# A helical minibinder on the surface of FliJ

A tyrosine, with its broad ring and polar tip, stood out among the charged and aliphatic side chains on one helical face of the target, the flagellar protein FliJ from Bacillaceae.

The target sequence was: MAKKKKSKIQVAQEEVQKIKERIDVNTKEYKHLWDRHVKALDKGDVLEAKQLEHRYYYLQSTVADQLDRERVEALNVLEGLLGYKARLEHKLPRERRSLERKKGELESVKEEADRMIQHQRQLIVNAEQVVEDTERQLDELGEG

The 63-residue starting binder was: MRKMTEEEVVDRFVSRLERLHERYQEALRGASPEERARLTRRPTREGERIFDQHIADLKEAQA

This is the structural model for those sequences.
């Protein structure tokens, strides 16, 4: 089967979801680092505890803040696309009604043209009758 | 060659992000105001690859 084409909205939705997944991964990792930090403190390993605390705050603050900004930017893109779609959805019924009116107008023009054609055909029939009558009258005079 | 522990996988992940962050900060030092705005608002593809590789590395370590 042919590969489905992704819409711009689907692409924007997927981007938001990918960033949320990275946020979840980052959260799991800094919670893991904190657990290791607590264990290092319990063992009295001050150097390890300090290194783990530094890495915890790096993920929890620096990386998390950047991922949140990326999430906001991706959501703004998605919101813009959804607003544009809504505006188009609002317009389309009006445009469809206008099209149907124009189709109806065309049918009315066709009906009028047909009536005009039938009138001309009757005028021709009438003129043919006049010519035939005159020809008959001439024939009667010539024989005669 | 031995299988990495989850702790080793996480330590590598953080180290890779720290190095990327350092390069990013160095890029900002040399950037015009326009380039700074772009760099501040957008993730790099390298950051995305680091996260994707980390997910794969965790699955391998947990297998």
């Amino acid at each position: 089967m042919a590969k489905k084409k992704k819409s711009k909205i689907q692409v924007a939705q997927e981007e938001v979801q990918k960033i949320k997944e990275r946020i979840d991964v980052n959260t799991k990792e800094y919670k893991h680092l904190w657990d290791r930090h607590v264990k290092a403190l319990d063992k009295g390993d001050v150097l390890e505890a300090k290194q783990l605390e530094h890495r915890y705050y790096y993920l929890q603050s620096t990386v998390a803040d950047q991922l949140d900004r990326e999430r906001v930017e991706a959501l703004n893109v998605l919101e813009g696309l959804l607003g544009y779609k809504a505006r188009l959805e609002h317009k389309l019924p009006r445009e469809r009604r206008s099209l149907e009116r124009k189709k109806g107008e065309l049918e009315s023009v066709k009906e009028e043209a047909d009536r005009m054609i039938q009138h001309q055909r009757q005028l021709i029939v009438n003129a043919e009758q006049v010519v035939e009558d005159t020809e008959r009258q001439l024939d009667e005079l010539g024989e005669g | 060659m031995r299988k990495m522990t989850e702790e080793e996988v996480v330590d590598r992940f953080v180290s890779r992000l720290e190095r990327l962050h350092e390069r990013y900060q160095e890029a900002l030092r040399g950037a015009s105001p326009e380039e700074r705005a772009r760099l501040t608002r957008r993730p790099t593809r390298e950051g995305e690859r680091i996260f994707d590789q980390h997910i794969a590395d965790l699955k391998e370590a947990q297998a």

All structures and binding effects described here were predicted by a model, and none was measured in an experiment. Each candidate was made by applying one or more swaps to the running best and was then compared with it. Swaps always refer to binder residues.

## The binder's second helix

The first candidate carried R41L+F51V, both in helix 2. Neither old residue had assignable contacts, because the model could not place the starting design reliably on FliJ. Here is what the pair did: it lowered predicted affinity. The variant could not be placed reliably either, so no contact explained the loss, and the starting design remained the running best.

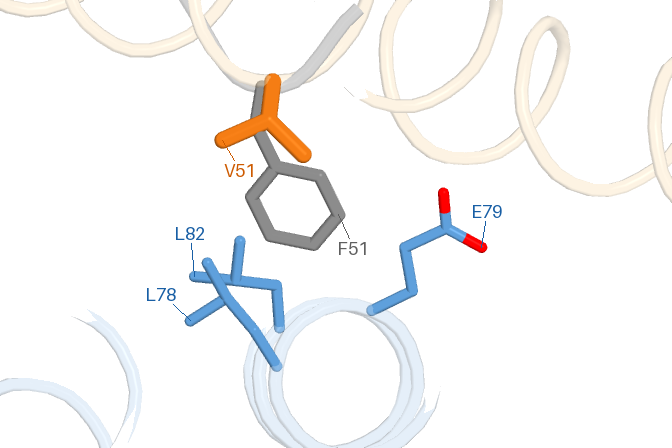
F51V is shown near target L78, E79 and L82, with the old binder laid onto the new pose, the old side chain gray, the new one orange and target residues blue. In every panel, a dashed line is a polar contact in that particular model; a bond that most other predictions lack is treated as absent in the text.

R42W+E48Q changed two other helix 2 residues, again with no known contacts. Our model estimated that the pair boosted binding, and it became the running best. A defined pose emerged in which binder Q48 rested against target R22, while binder W42 found no lasting partner. Removing a negative charge near target E15 and E70 may have helped, but neither swap was tested alone.

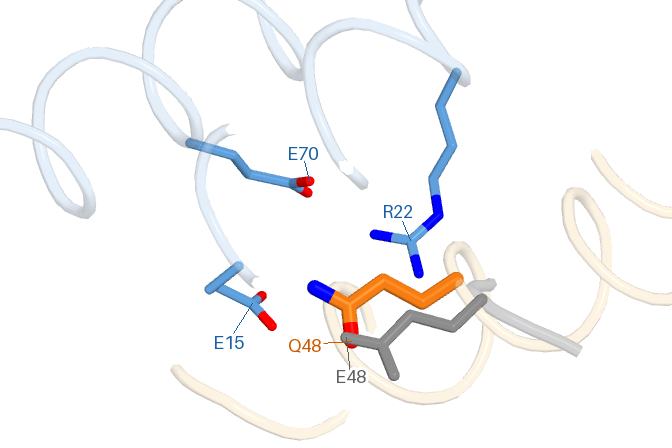
E48Q is shown with target E15, R22 and E70.

## The two ends of the site, at target H32 and E70

E7N+G47H involved both helices. Binder E7, in helix 1, had lain against target R36, and binder G47, in helix 2, had made no stable contact. This variant's predicted engagement with the target intensified, and both swaps were carried forward. Binder N7 kept the contact with target R36 and added a hydrogen bond to target H32. Binder H47 reached target L67 and hydrogen-bonded to target E70. Elsewhere, binder V10 met target L33, binder F51 met target V25, and binder Q48 hydrogen-bonded to target E15. A short amide and a ring in place of glycine plausibly improved the fit, though their shares could not be separated.

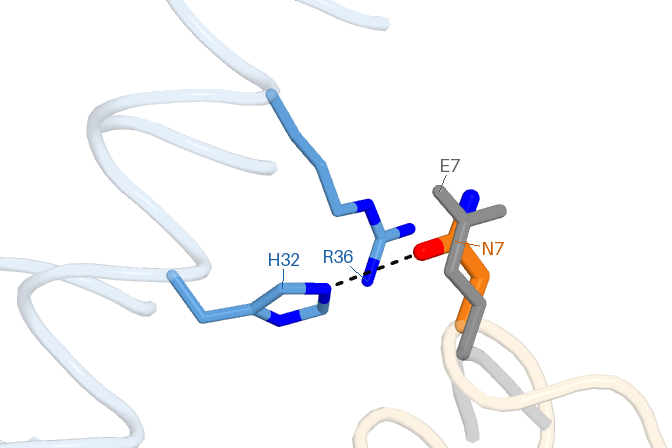
E7N is shown with target H32 and R36.

Q62R altered a residue at the end of helix 2 that had no persistent contact with FliJ. What this swap did was lower predicted affinity. The arginine found no partner either, yet binder L17 lost target V63 and binder H47 lost its hydrogen bond to target E70. Nothing local explained these distant changes, and the swap was dropped.

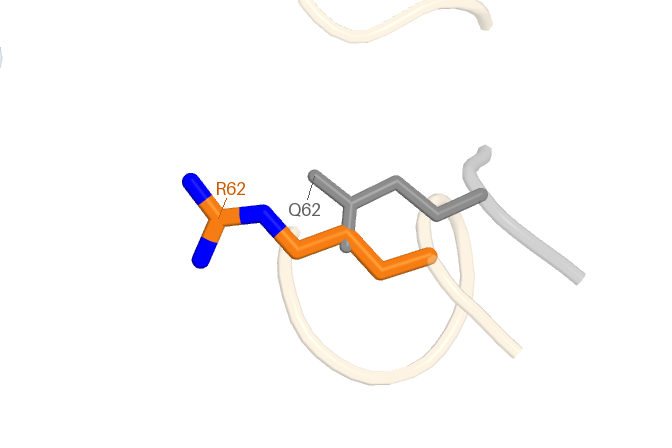
Q62R is shown with no target residue close enough to be drawn.

In F13N+R41N, the binder's helix 1 phenylalanine had touched target E29 and L59, and its R41 had formed a salt bridge with target E73. Our model estimated that the pair diminished binding. Binder N13 hydrogen-bonded to target E29 but did not reach L59, binder N41 had no stable partner, and the bridge from binder D11 to target R55 disappeared. The new hydrogen bond probably did not repay the lost packing and charge pairing, and the running best stood.

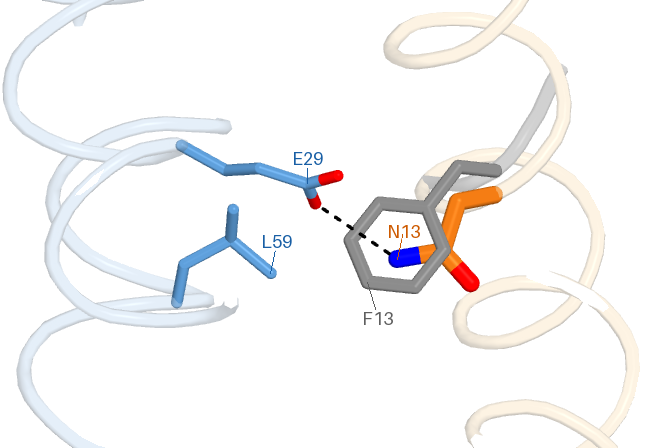
F13N is shown with target E29 and L59.

R41K+T44H replaced the same bridging arginine along with binder T44, which had only grazed target E70. The variant's engagement faded in the prediction, so it was set aside. Binder H44 pressed more fully on target E70, but binder K41, although still positive, did not keep the bridge. Binder L17, W42 and H47 also parted from target V63, Q66 and L67, respectively. The shorter reach of lysine or the added bulk of histidine may have shifted how the helices sat.

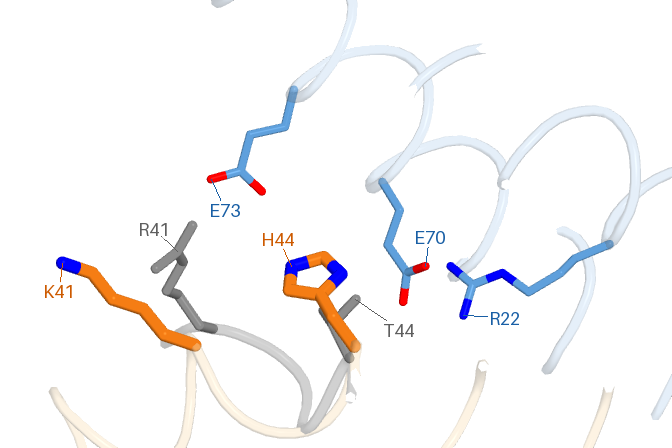
T44H and R41K are shown with target R22, E70 and E73.

W42R+P43N restored the original arginine at binder position 42 and replaced the neighboring proline. The tryptophan had by now been leaning on target Q66, while the proline had no regular contact. The effect on this binder was higher predicted affinity, making it the running best. Neither new residue held onto the target. Binder H47 gained target Q66 but lost its hydrogen bond to target E70, binder F13 left target L59, and binder S15 lost a hydrogen bond to target R55. These contacts did not explain the gain. Since proline lacks the backbone hydrogen used in helical bonding, its removal may have helped helix 2 settle.

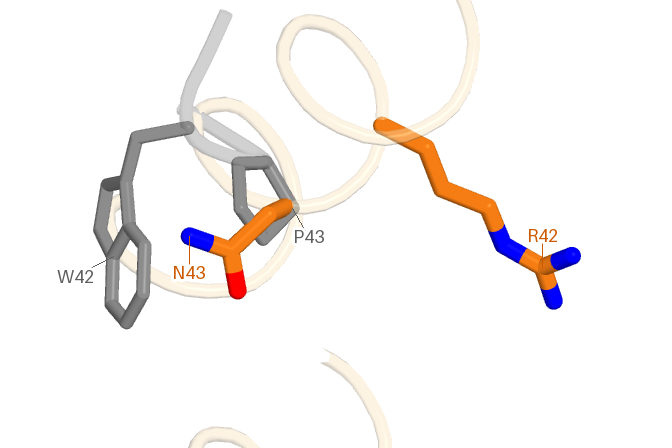
W42R and P43N are shown with the old binder laid onto the new pose and no target residue near enough to draw.

## Along the target helix from R22 to L33

V10Y enlarged a helix 1 valine that had nestled against target H32 and L33. Our model estimated that the swap greatly diminished binding, and it was not kept. The binder no longer had a dependable pose. The likely reason was size: a space suited to a small branched side chain could not take a tyrosine ring.

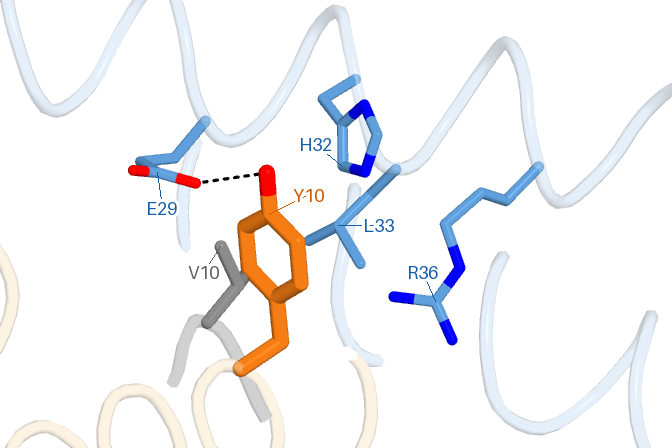
V10Y is shown with target E29, H32, L33 and R36.

H54Y changed a binder histidine in helix 2 that had both lain against target E29 and hydrogen-bonded to it. This variant's predicted engagement fell sharply, and the histidine stayed. Again the model could not settle on a placement. Tyrosine can also donate a hydrogen bond, but its hydroxyl sits farther from the backbone, so it probably could not reproduce the histidine's geometry.

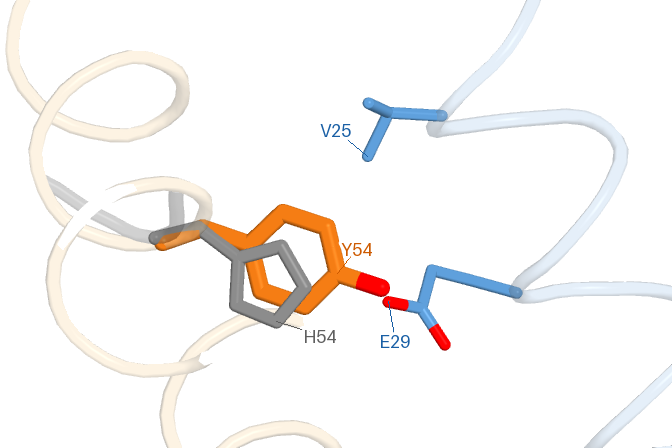
H54Y is shown with target V25 and E29, the variant laid onto the earlier design's pose.

V10Y+L58M replaced the valine beside target H32 and L33 together with binder L58, a helix 2 residue that had just brushed target E29. Here is what the combination did: it cut predicted affinity steeply. No reliable pose remained, and the candidate was discarded. V10Y had behaved this way alone, so little could be learned about the methionine.

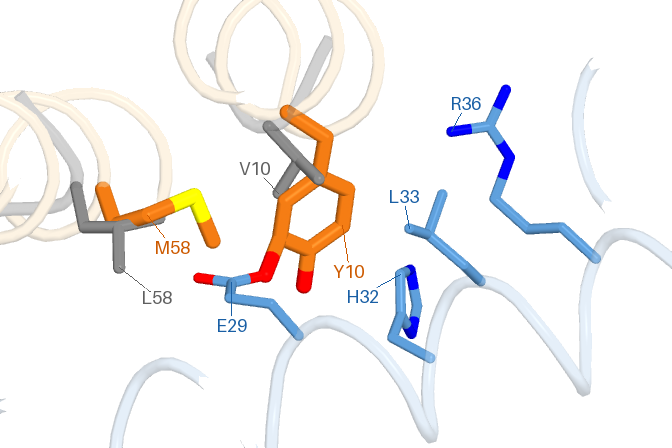
V10Y and L58M are shown with target E29, H32, L33 and R36.

D52W replaced a helix 2 aspartate that had formed a salt bridge with target R22. Our model estimated that it weakened binding, leaving the running best unchanged. The tryptophan only skimmed target E21, while binder L17 lost target V63 and binder H47 lost target L67. A large ring with little to rest on was apparently a poor trade for a charge pair.

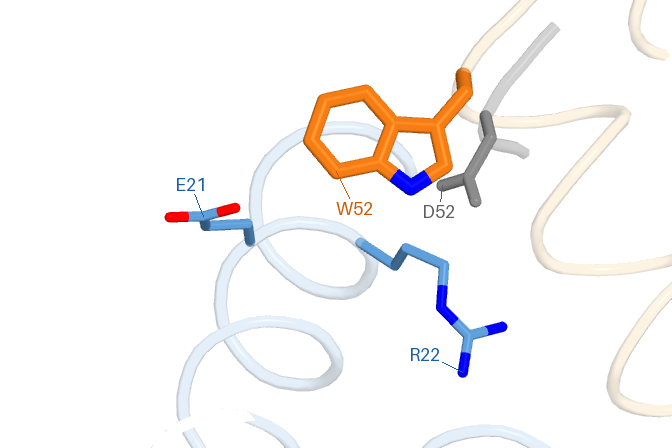
D52W is shown with target E21 and R22.

V10Y+Q62R combined swaps at the valine touching target H32 and L33 and at the unengaged glutamine near the binder's end. The variant's modelled engagement dropped heavily, and it was rejected. Its placement was uncertain, as in every candidate with V10Y, which again suggested crowding at that position.

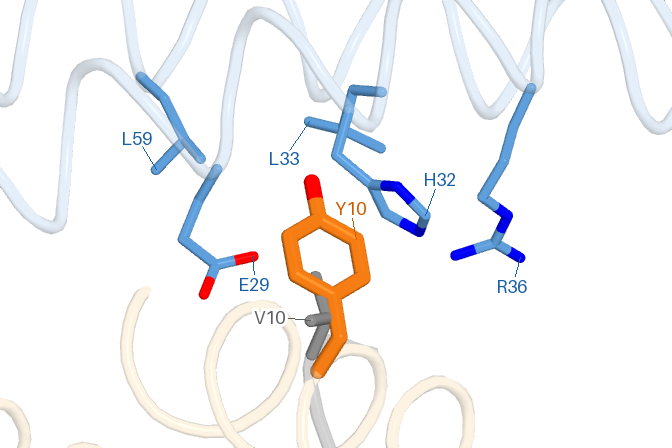
V10Y is shown with target E29, H32, L33, R36 and L59.

H54Y+Q62R paired the same glutamine swap with replacement of the binder histidine bonded to target E29. What this pair did was lower predicted affinity by a wide margin, so neither swap was retained. No trustworthy pose was found. H54Y alone had done the same and was probably sufficient to explain the loss.

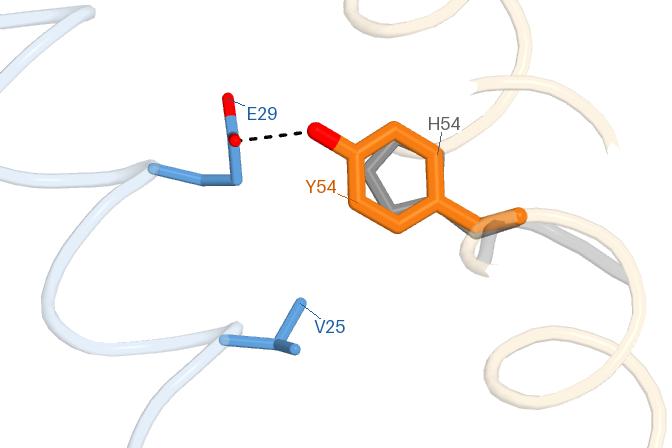
H54Y is shown with target V25 and E29.

L58R put a positive charge where the binder's leucine had made only glancing contact with target E29. Our model estimated that the swap boosted binding, and this became the running best. Binder R58 formed a salt bridge with target E29, while binder E6 picked up target H32 and binder F51 closed onto target V25. The arginine also came near the like-charged target K28, but attraction to the glutamate seemed to outweigh that repulsion.

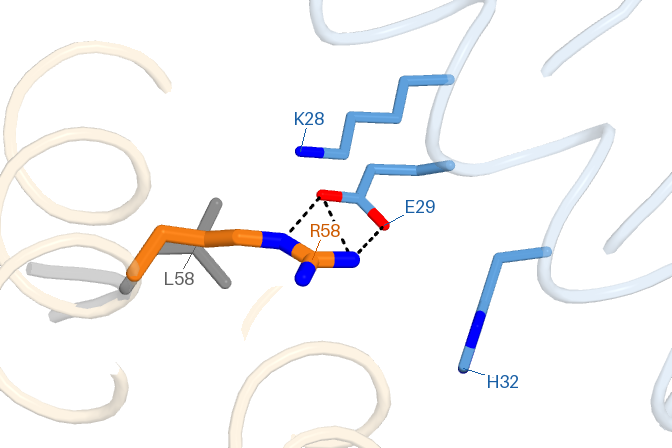
L58R is shown with target K28, E29 and H32.

## Around target R55, Y58 and V63

E18K+R58L reversed a charge in helix 1 and brought back the leucine in helix 2. Binder E18 had lain against target R55 and Y58 and formed a salt bridge with that arginine, while binder R58 had bridged to target E29. The variant's predicted engagement faded greatly, and the running best stood. Binder K18 still touched target Y58 and hydrogen-bonded to the target's own H54, but both bridges were gone. Binder F13 shifted from target E29 to L59, and binder E6 left target H32. Undoing L58R presumably accounted for part of the loss, and placing lysine beside target R55 for the rest.

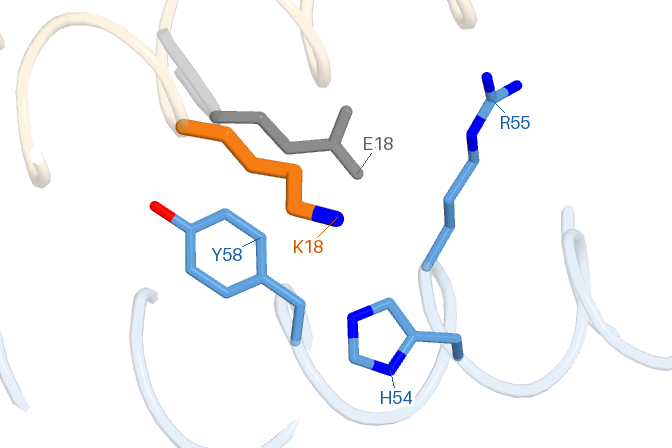
E18K is shown with target H54, R55 and Y58.

E6D+F51I made two side chains smaller. Binder E6 had rested on target H32, and binder F51 had spanned target R22, V25, N26, V63 and L67. Here is what the pair did: it sharply lowered predicted affinity, and it was dropped. Binder D6 scarcely reached target H32, binder I51 retained only target R22, and binder L17 lost target V63. Isoleucine is hydrophobic but lacks the breadth of a phenyl ring, which was a plausible cause, although E6D could also have contributed.

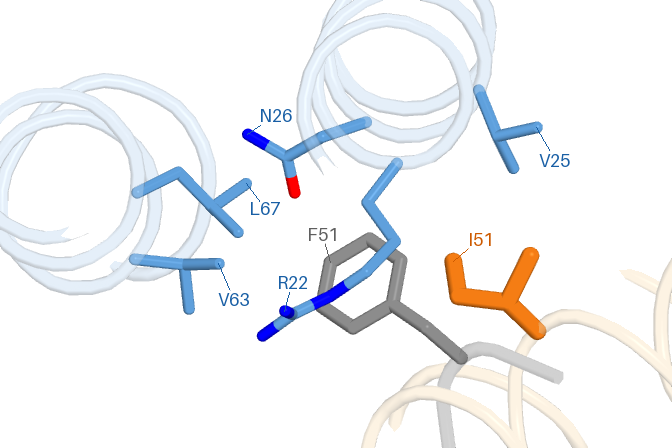
F51I is shown with target R22, V25, N26, V63 and L67.

E6N+V14W changed the same glutamate beside target H32 and a helix 1 valine that had sat against target R55 and L59. Our model estimated that the pair greatly diminished binding, so it was not adopted. Binder N6 had no lasting contact. Binder W14 kept the valine's partners and added target Y58, and binder F13 regained target L59. However, binder L17 lost its packing against target Y58, and binder E18 lost both packing and charge pairing with target R55. The tryptophan may have displaced its neighbors, though its effect was not separated from that of E6N.

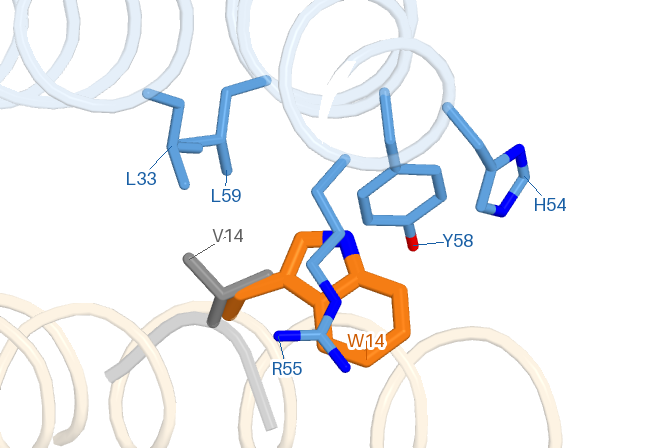
V14W is shown with target L33, H54, R55, Y58 and L59.

## The whole interface

The overall best was the candidate that introduced L58R. It differed from the start by E7N+P43N+G47H+E48Q+L58R, had a confidently modelled interface, and was predicted to bind far better.

Its sequence was: MRKMTENEVVDRFVSRLERLHERYQEALRGASPEERARLTRRNTREHQRIFDQHIADRKEAQA

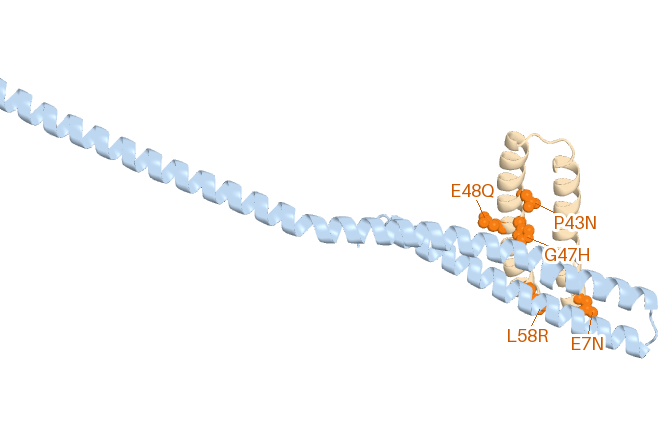
The final complex is shown with the target pale blue, the binder pale orange and the side chains that differ from the start as orange spheres.

On binder helix 1, the predictions favored compact hydrophobic residues: V10 against target H32 and L33 and, less certainly, V14 against target R55 and L59. Binder L17 covered target Y58 and V63, with a backbone hydrogen bond to the tyrosine, and binder F13 lay over target E29. Polar residues framed this strip, with binder E6 and N7 at target H32, and the acidic binder D11 and E18 meeting the positive patch of target R36 and R55.

On helix 2, they favored a broad aromatic residue at 51, histidine at 47 against target Q66 and L67, and glutamine at 48 beside target R22, though all that evidence came from paired swaps. Single swaps gave firmer support to an acid at binder 52 for target R22, and to histidine at binder 54 and arginine at binder 58 for target E29.

The predictions disfavored tyrosine at binder 10 or 54, tryptophan at 52 and, for unclear reasons, arginine at 62. Paired swaps also cautioned against bulk at 14, a positive charge at 18 and smaller side chains at 6, 13 or 51. As modelled, this face of FliJ preferred a closely fitted hydrophobic center bordered by complementary charges and well-placed hydrogen bonds.